# Designing a nanobody against a chemosensory protein

The target is a chemosensory protein from Ditrysia: MLAVCFLVYIVTPVLSDYYNPRYDDFDINPLIENDRILVSYSKCFLDQGPCTPEAKDFKKVIPEALESSCGKCSPKQKQLIKTVIRAIIAAHPYTWDQLVNKYDGEKKHRETFNKFLEEKDR

The starting nanobody, numbered sequentially rather than by an antibody scheme, is: EVQLVESGGGLVQPGGSLTLSCAASGFTYNFPFVAWYRQAPGKKRELVAYIFGEDNILYMKSVKGRFTISRDNAKNSVYLQMNSLRAEDTAVYYCAALDLSENALYWGQGTLVTVSS

Predicted starting complex, target first:
């Protein structure tokens, strides 16, 4: 008696769980164009000033995003994050130094984060 | 012994052009971030333009359309082409580079640009 077994392979693509997609459309132009807003967000991340609800949400995920090289960031979120970081570096290089020391003081993620930051924009 | 050396400053008439150069030495690799800043007498140092990697470029509104930043990684150099110069562009111009691996910010000594009739 021959049993014919048809194996149905359900090939599901591995879907990355991204951070909340409401942040894909976050408008970064006020941050980039208004130094006072950029400084306010930076102070929030440094525990040196108050956080907006959005900044508080972003701050919570900084350690995980750093560890994963933004592995859970959507493509839009990656572009937004890189643009804001480059703006902080350019306008406030000493504030950037403080941020790096706060979140990666042991230098565990420098190479992978630098590769992420150097990726071409799309 | 990381060093940045600016050159190309000088006296120029309004509407004129200058090219500033920033040459880097003592680095073990190319820096991804290089920026030009300027400081006019009695004012705070301000960003002018940056280049991040090959083609992530930003210009401040006051110089957009008149200034062009570029890099030559083979010469380990960054340039600022300044066209249509105005009296308001008079300042000491500084280049800066960030070593992302060490999070070390390096500054040049500055080069003076004077725009005057």

Every structure and binding effect here is a computer prediction, and none has been measured.

## Leu100 to Ala

Is changing the binder's Leu100 to Ala worth pursuing? No, this mutant is predicted to bind worse. Leu100, in the CDR3 loop, rests against the target's Asn114 and Leu117. Alanine probably leaves that surface uncovered, although the mutant cannot be placed reliably enough to tell. The starting design remains the current lead.

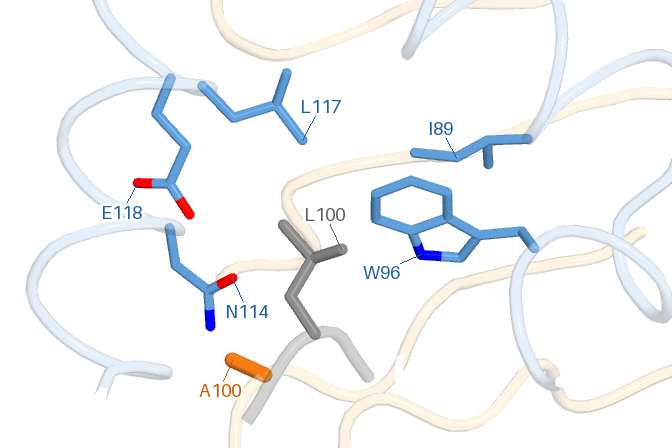
Leu100 to Ala laid onto the earlier pose, with the old side chain gray, the new one orange, and target residues including Asn114 and Leu117 blue. The close-ups each come from a single predicted structure, whose polar contacts are dashed; the discussion ignores those that don't recur across predictions.

## Phe33 to Leu and Leu98 to Tyr

Could Phe33 to Leu with Leu98 to Tyr give the binder a tighter hold? Yes, the predicted hold is tighter. In CDR1, Leu33 keeps the target's Ile89 and Ala90 and adds Arg86. In CDR3, Tyr98 extends beyond the target's Ile89 to Pro93 and Trp96, both good partners for an aromatic ring.

The binder's Leu47 and Tyr50 also pick up the target's Ala91 and Ala87, respectively, while its Asn103 loses a hydrogen bond to target Asp97. Broader packing may explain the gain, but neither substitution can claim it alone. Both enter the current lead.

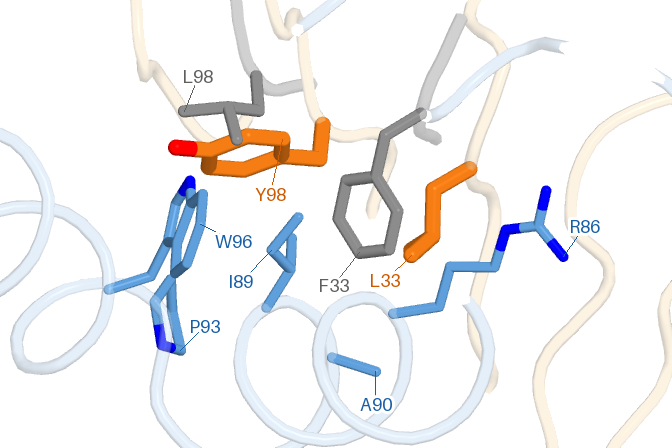
Phe33 to Leu and Leu98 to Tyr beside target Arg86, Ile89, Ala90, Pro93 and Trp96.

## Asn103 to Gln and Leu105 to Ile

Can anyone tell me whether Asn103 to Gln with Leu105 to Ile gains or loses affinity? It gains predicted affinity, and both CDR3 substitutions are carried forward. Asn103 only grazes the target, whereas the longer glutamine lies against target Val100 and hydrogen-bonds to Asn101 and Arg110. Ile105 meets the target's Pro93, as leucine does.

Elsewhere, the binder's Tyr98 gains a hydrogen bond to target Asp97, and its Leu33 leaves target Arg86. Glutamine's reach is a plausible explanation, though it is not tested separately.

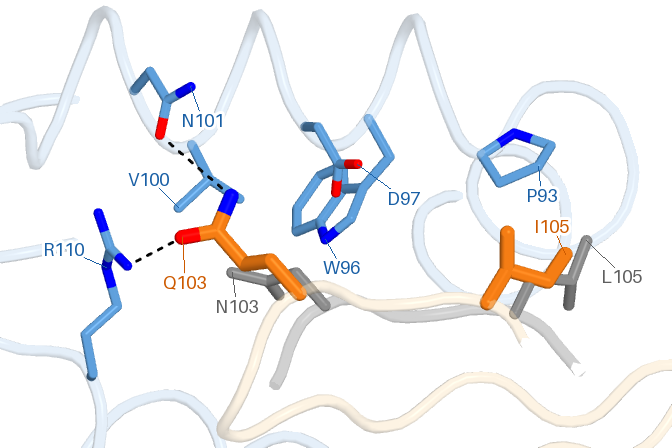
Asn103 to Gln and Leu105 to Ile near target Pro93, Val100, Asn101 and Arg110.

## Pro32 to Lys and Gln103 to His

Should we pursue Pro32 to Lys with Gln103 to His? No, computed binding is worse. In CDR1, Lys32 touches the target's Glu118 as proline does, without forming a salt bridge. His103 keeps target Val100 but loses the hydrogen bonds to Asn101 and Arg110, perhaps because a rigid ring cannot stand in for a flexible amide. The binder's Leu33 and Leu100 also slip off target Ala90 and Asn114, respectively.

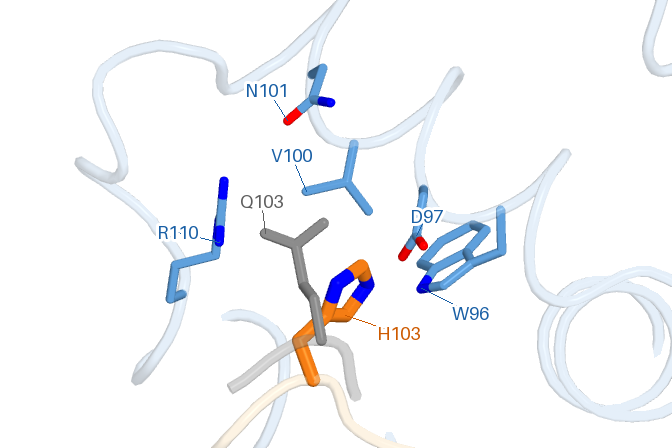
Gln103 to His among target Val100, Asn101 and Arg110.

## Leu33 to Trp and Leu58 to Tyr

Might Leu33 to Trp with Leu58 to Tyr tighten the hold? No, the modelled hold is far looser. Trp33 meets the same target residues as leucine, Ile89 and Ala90, while Tyr58 in CDR2 nearly loses leucine's contact with target Ile32. The binder's Leu47 and Tyr50 give up target Ala91 and Ala87. Extra bulk from either ring may be holding the surfaces apart.

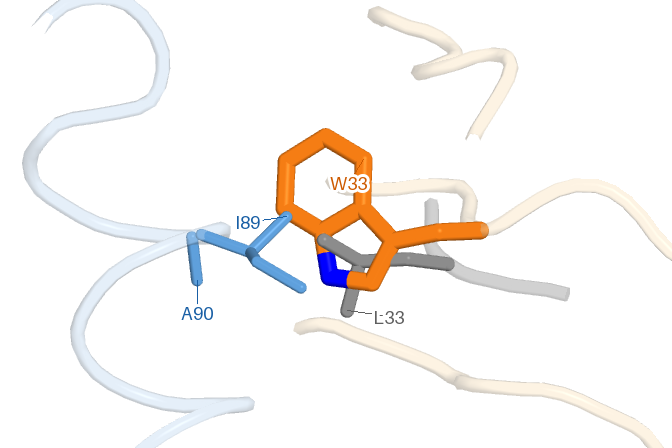
Leu33 to Trp beside target Ile89 and Ala90.

## Asn56 to Met

Does Asn56 to Met gain or lose affinity against the current lead? Neither: predicted affinity is about the same, so asparagine stays. In CDR2, Asn56 touches and hydrogen-bonds to the target's Arg86. Methionine keeps the touch, drops the bond and reaches target Lys120, an exchange that seems to come out even.

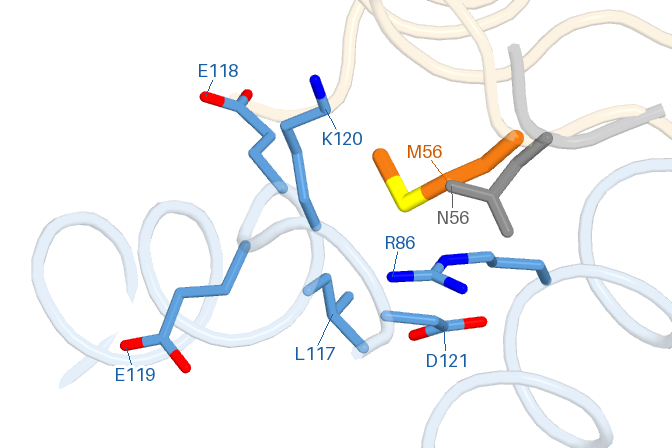
Asn56 to Met near target Arg86, Lys120 and Asp121.

## Leu100 to Ile

Is Leu100 to Ile worth keeping? No, it is expected to bind worse. Leucine now spans the target's Asn114, Leu117 and Glu118, but isoleucine retains only Leu117, and the binder's Leu33 loses target Ala90. The two side chains are the same size, so the likely difficulty is shape: isoleucine branches closer to the backbone.

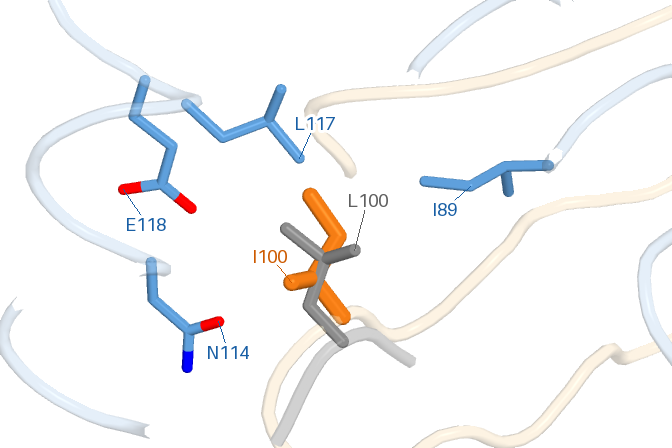
Leu100 to Ile beside target Ile89, Asn114, Leu117 and Glu118.

## Leu33 to Phe and Glu102 to Thr

Could Leu33 to Phe with Glu102 to Thr strengthen the grip? No, the predicted grip is weaker. Phe33 adds target Arg86 to Ile89 and Ala90, but the binder's Pro32, Tyr50 and Tyr98 lose target Glu118, Ala87 and Pro93, respectively. Position 102 in CDR3 has no lasting contact in either form. The ring may be displacing its neighbours, although removing the glutamate's charge could also matter.

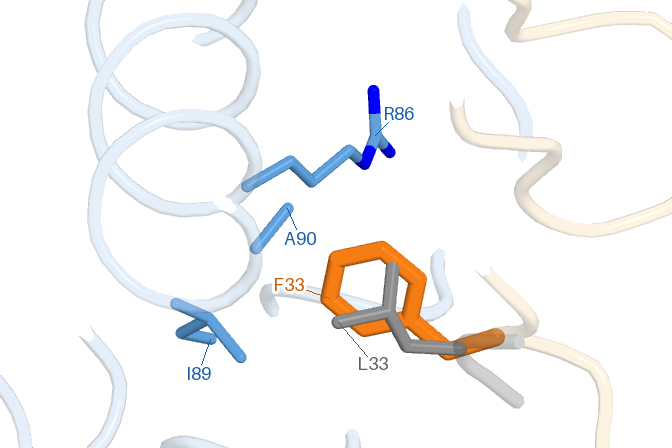
Leu33 to Phe against target Arg86, Ile89 and Ala90.

## Tyr50 to Leu and Leu58 to Arg

Which way does affinity move with Tyr50 to Leu and Leu58 to Arg, both in CDR2? Computed affinity falls sharply. Tyrosine's broad ring covers the target's Arg86, Ala87 and Ala90, whereas Leu50 reaches only Ala90. Arg58 keeps leucine's contact with target Ile32. The lost coverage points toward position 50, but this pair alone cannot settle it.

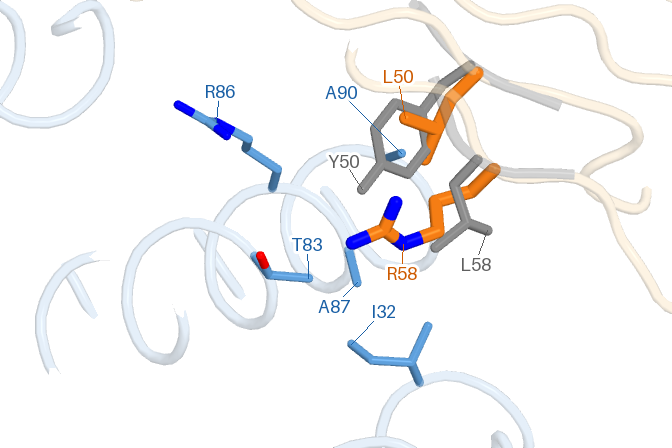
Tyr50 to Leu and Leu58 to Arg with target Ile32, Arg86, Ala87 and Ala90.

## Asn56 to Trp and Leu100 to Lys

Would you pursue Asn56 to Trp with Leu100 to Lys? The prediction says no, as it binds far worse. The mutant has no dependable placement, so we cannot say what replaces Asn56's bond to target Arg86 or Leu100's packing. A charge beside the target's nonpolar Leu117 could be costly, as could tryptophan's bulk.

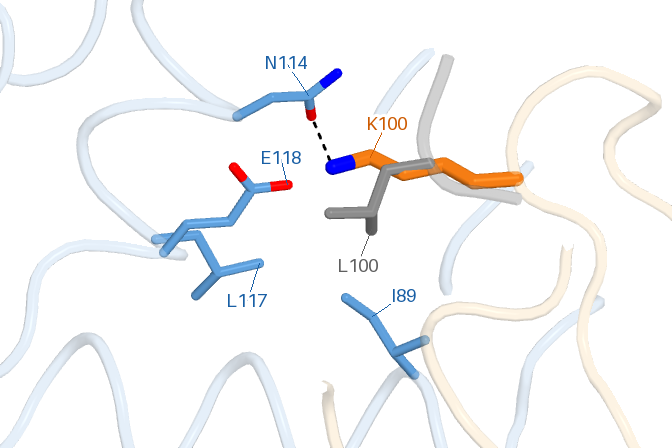
Leu100 to Lys near target Ile89, Asn114, Leu117 and Glu118.

## Tyr98 to Thr

Can Tyr98 to Thr give a tighter hold? No, the modelled hold loosens. Threonine keeps the target's Ile89 but loses Pro93, Trp96 and the hydrogen bond to Asp97. The binder's Leu100 also trades target Asn114 and Glu118 for Ile89. Both side chains carry a hydroxyl, so tyrosine's advantage seems to lie in the ring, which fills space and carries that group farther.

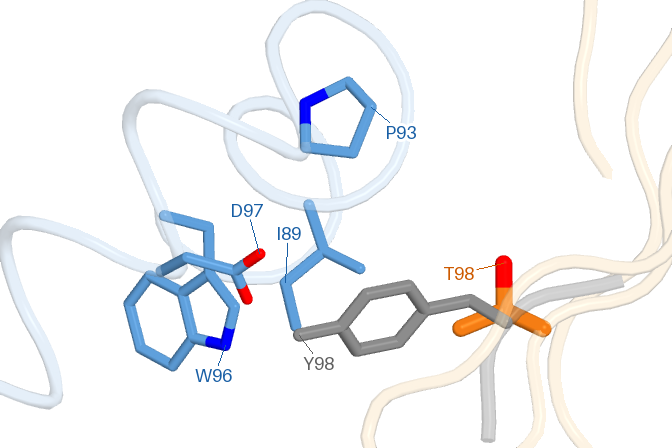
Tyr98 to Thr beside target Ile89, Pro93, Trp96 and Asp97.

## Tyr98 to Arg and Leu100 to Phe

Who can tell me whether Tyr98 to Arg with Leu100 to Phe gains or loses affinity? It loses a great deal of predicted affinity. Arg98 forms a salt bridge with the target's Asp97 but gives up tyrosine's packing. Phe100 keeps target Leu117 and exchanges Asn114 and Glu118 for Ile89. The charge pair apparently cannot repay these combined losses.

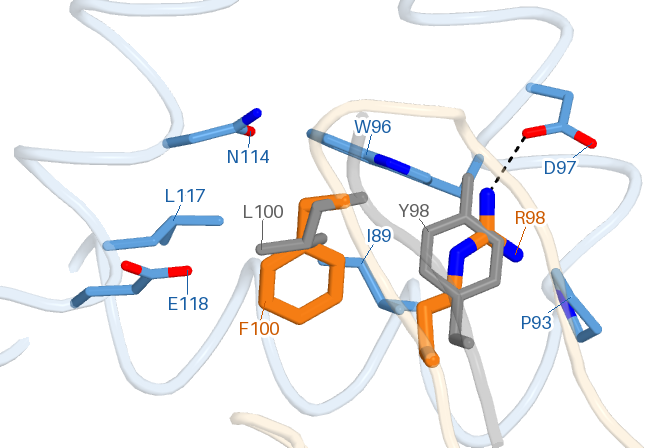
Tyr98 to Arg and Leu100 to Phe among target Ile89, Trp96, Asp97, Asn114 and Leu117.

## Tyr98 to Arg and Ser101 to Arg

Is Tyr98 to Arg with Ser101 to Arg worth taking further? No, it is predicted to bind worse. Arg98 pairs with the target's Asp97 and touches Ile89, but misses Pro93 and Trp96. Position 101 in CDR3 only brushes target Asn114, whether serine or arginine. The binder's Leu100 again leaves target Asn114 and Glu118 for Ile89, suggesting that tyrosine helps position this loop.

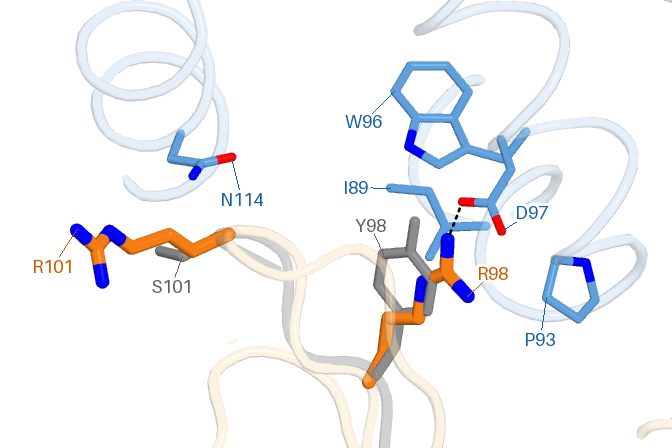
Tyr98 to Arg and Ser101 to Arg near target Ile89, Trp96, Asp97 and Asn114.

## Tyr98 to Arg and Ile105 to Leu

Could Tyr98 to Arg with Ile105 to Leu hold the target more firmly? No, the computed hold is looser. Leu105 keeps the target's Pro93. Arg98 again meets target Asp97 and Ile89 without Pro93 or Trp96, and the binder's Leu100 makes the same shift. Arginine is never tested alone here, but its repeated showing suggests that a salt bridge does not replace the ring.

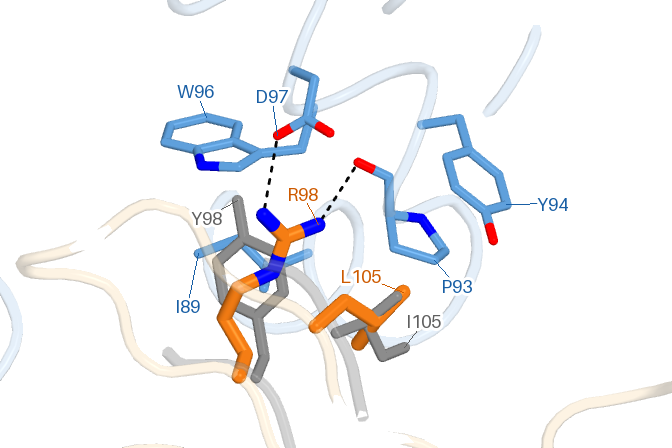
Tyr98 to Arg and Ile105 to Leu beside target Ile89, Pro93, Trp96 and Asp97.

## Leu58 to Arg

Does Leu58 to Arg by itself gain or lose affinity? It gains predicted affinity, and this mutant becomes the current lead. Both side chains lie against the target's Ile32, so the contacts do not explain why. The result does imply that Tyr50 to Leu drives the large loss when the two are combined.

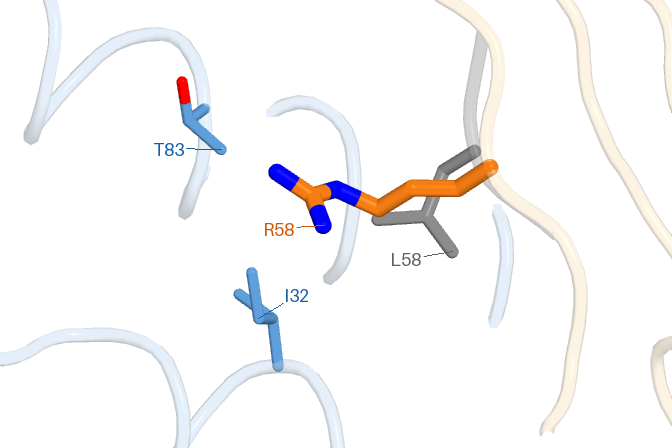
Leu58 to Arg near target Ile32 and Thr83.

## Phe52 to His and Asn56 to Asp

Are Phe52 to His and Asn56 to Asp, both in CDR2, worth pursuing together? No, modelled binding is worse. His52 keeps the target's Arg86 and adds a hydrogen bond to it, but loses Leu117 and Glu118. Asn56, which in the current lead hydrogen-bonds to target Asp121, gives way to an aspartate that forms a salt bridge with Arg86.

The binder's Leu33, Asp55 and Ser101 gain interactions with target Arg86, Arg122 and Asn114, respectively, while its Leu100 loses target Glu118 and a backbone hydrogen bond to Asn114. Polar groups must shed water to pair up, which may be why the new bonds fail to offset the lost packing.

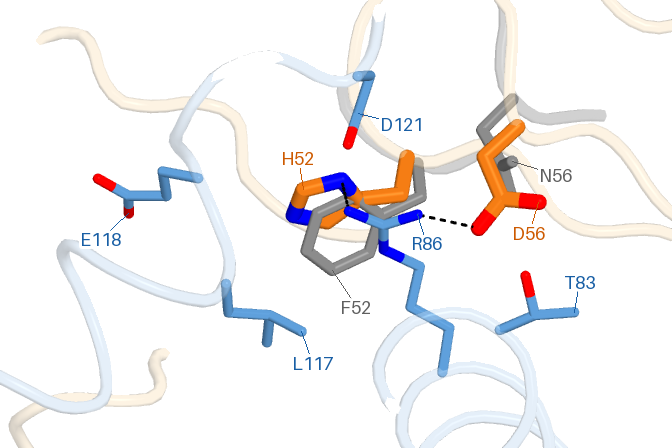
Phe52 to His and Asn56 to Asp among target Arg86, Leu117, Glu118 and Asp121.

## Leu100 to Phe

Might Leu100 to Phe alone tighten the hold? No, the predicted hold is looser. The ring keeps the target's Asn114 and adds Ile89 and Leu117, but loses Glu118 and the backbone hydrogen bond to Asn114. The binder's Leu33, Phe52 and Asn56 also part from target Ala90, Leu117 and Asp121, respectively. The larger side chain appears to fit at its neighbours' expense.

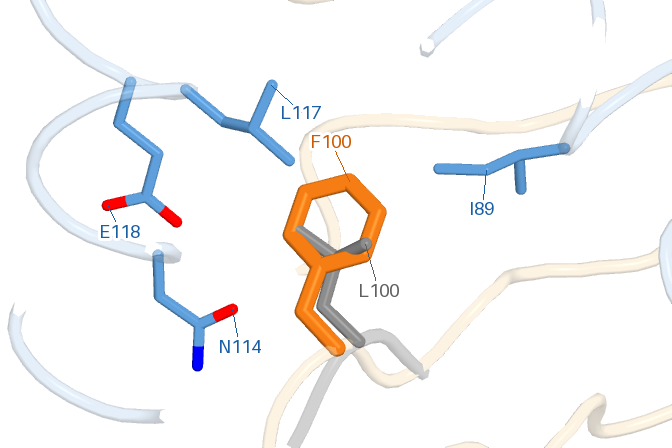
Leu100 to Phe beside target Ile89, Asn114, Leu117 and Glu118.

## Pro32 to His and Phe52 to Trp

Would you expect Pro32 to His with Phe52 to Trp to gain or lose affinity? The prediction shows little change, so the current lead stands. His32 keeps proline's contact with target Glu118. Trp52 retains target Arg86 and Leu117 while swapping Glu118 for Ile89, suggesting that another large aromatic can do phenylalanine's job.

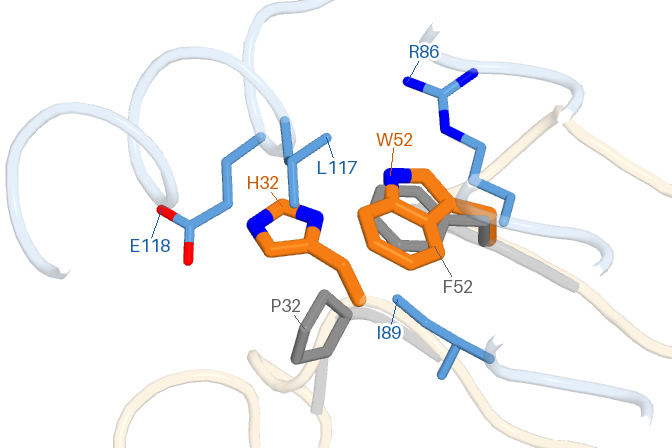
Phe52 to Trp and Pro32 to His with target Arg86, Ile89, Leu117 and Glu118.

## What this target wants from a binder

The best design carries Phe33 to Leu, Leu58 to Arg, Leu98 to Tyr, Asn103 to Gln and Leu105 to Ile. It is predicted to bind far better than the start, with a confidently modelled interface.

Its sequence is: EVQLVESGGGLVQPGGSLTLSCAASGFTYNFPLVAWYRQAPGKKRELVAYIFGEDNIRYMKSVKGRFTISRDNAKNSVYLQMNSLRAEDTAVYYCAAYDLSEQAIYWGQGTLVTVSS

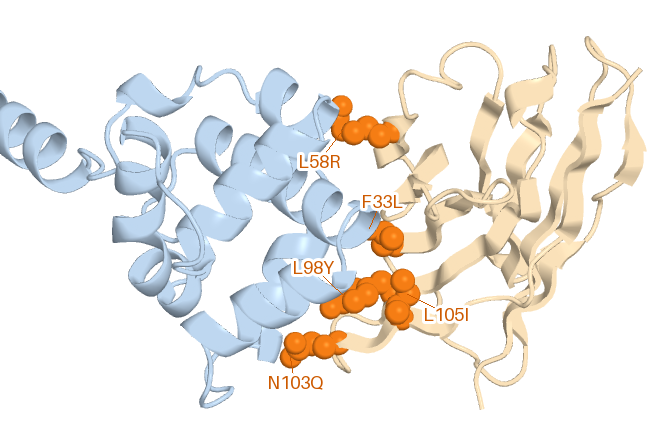
The final complex, with the target pale blue, the binder pale orange and the side chains that differ from the start as orange spheres.

The predictions favor close packing along the target's helical surface from Arg86 to Asp97. The binder supplies it with tyrosines at 50 and 98, supported by the aliphatic Leu33, Leu47 and Ile105. Its framework Tyr37 hydrogen-bonds to the backbone of target Ala90.

Against the target's Asn114, Leu117 and Glu118, they favor a large aromatic at binder position 52 and leucine at 100, where smaller, larger and differently branched side chains all fall short. They also favor arginine at 58 and, less certainly, glutamine at 103 to reach target Asn101 and Arg110. Binder positions 32 and 56 appear to tolerate some change.

The predictions argue against shrinking the tyrosine at 50 or 98, replacing Leu100 and, from paired substitutions only, putting a bulky ring at 33. Trading aromatic packing for salt bridges or hydrogen bonds is repeatedly predicted to weaken binding, so polar contacts are best added where that packing stays intact.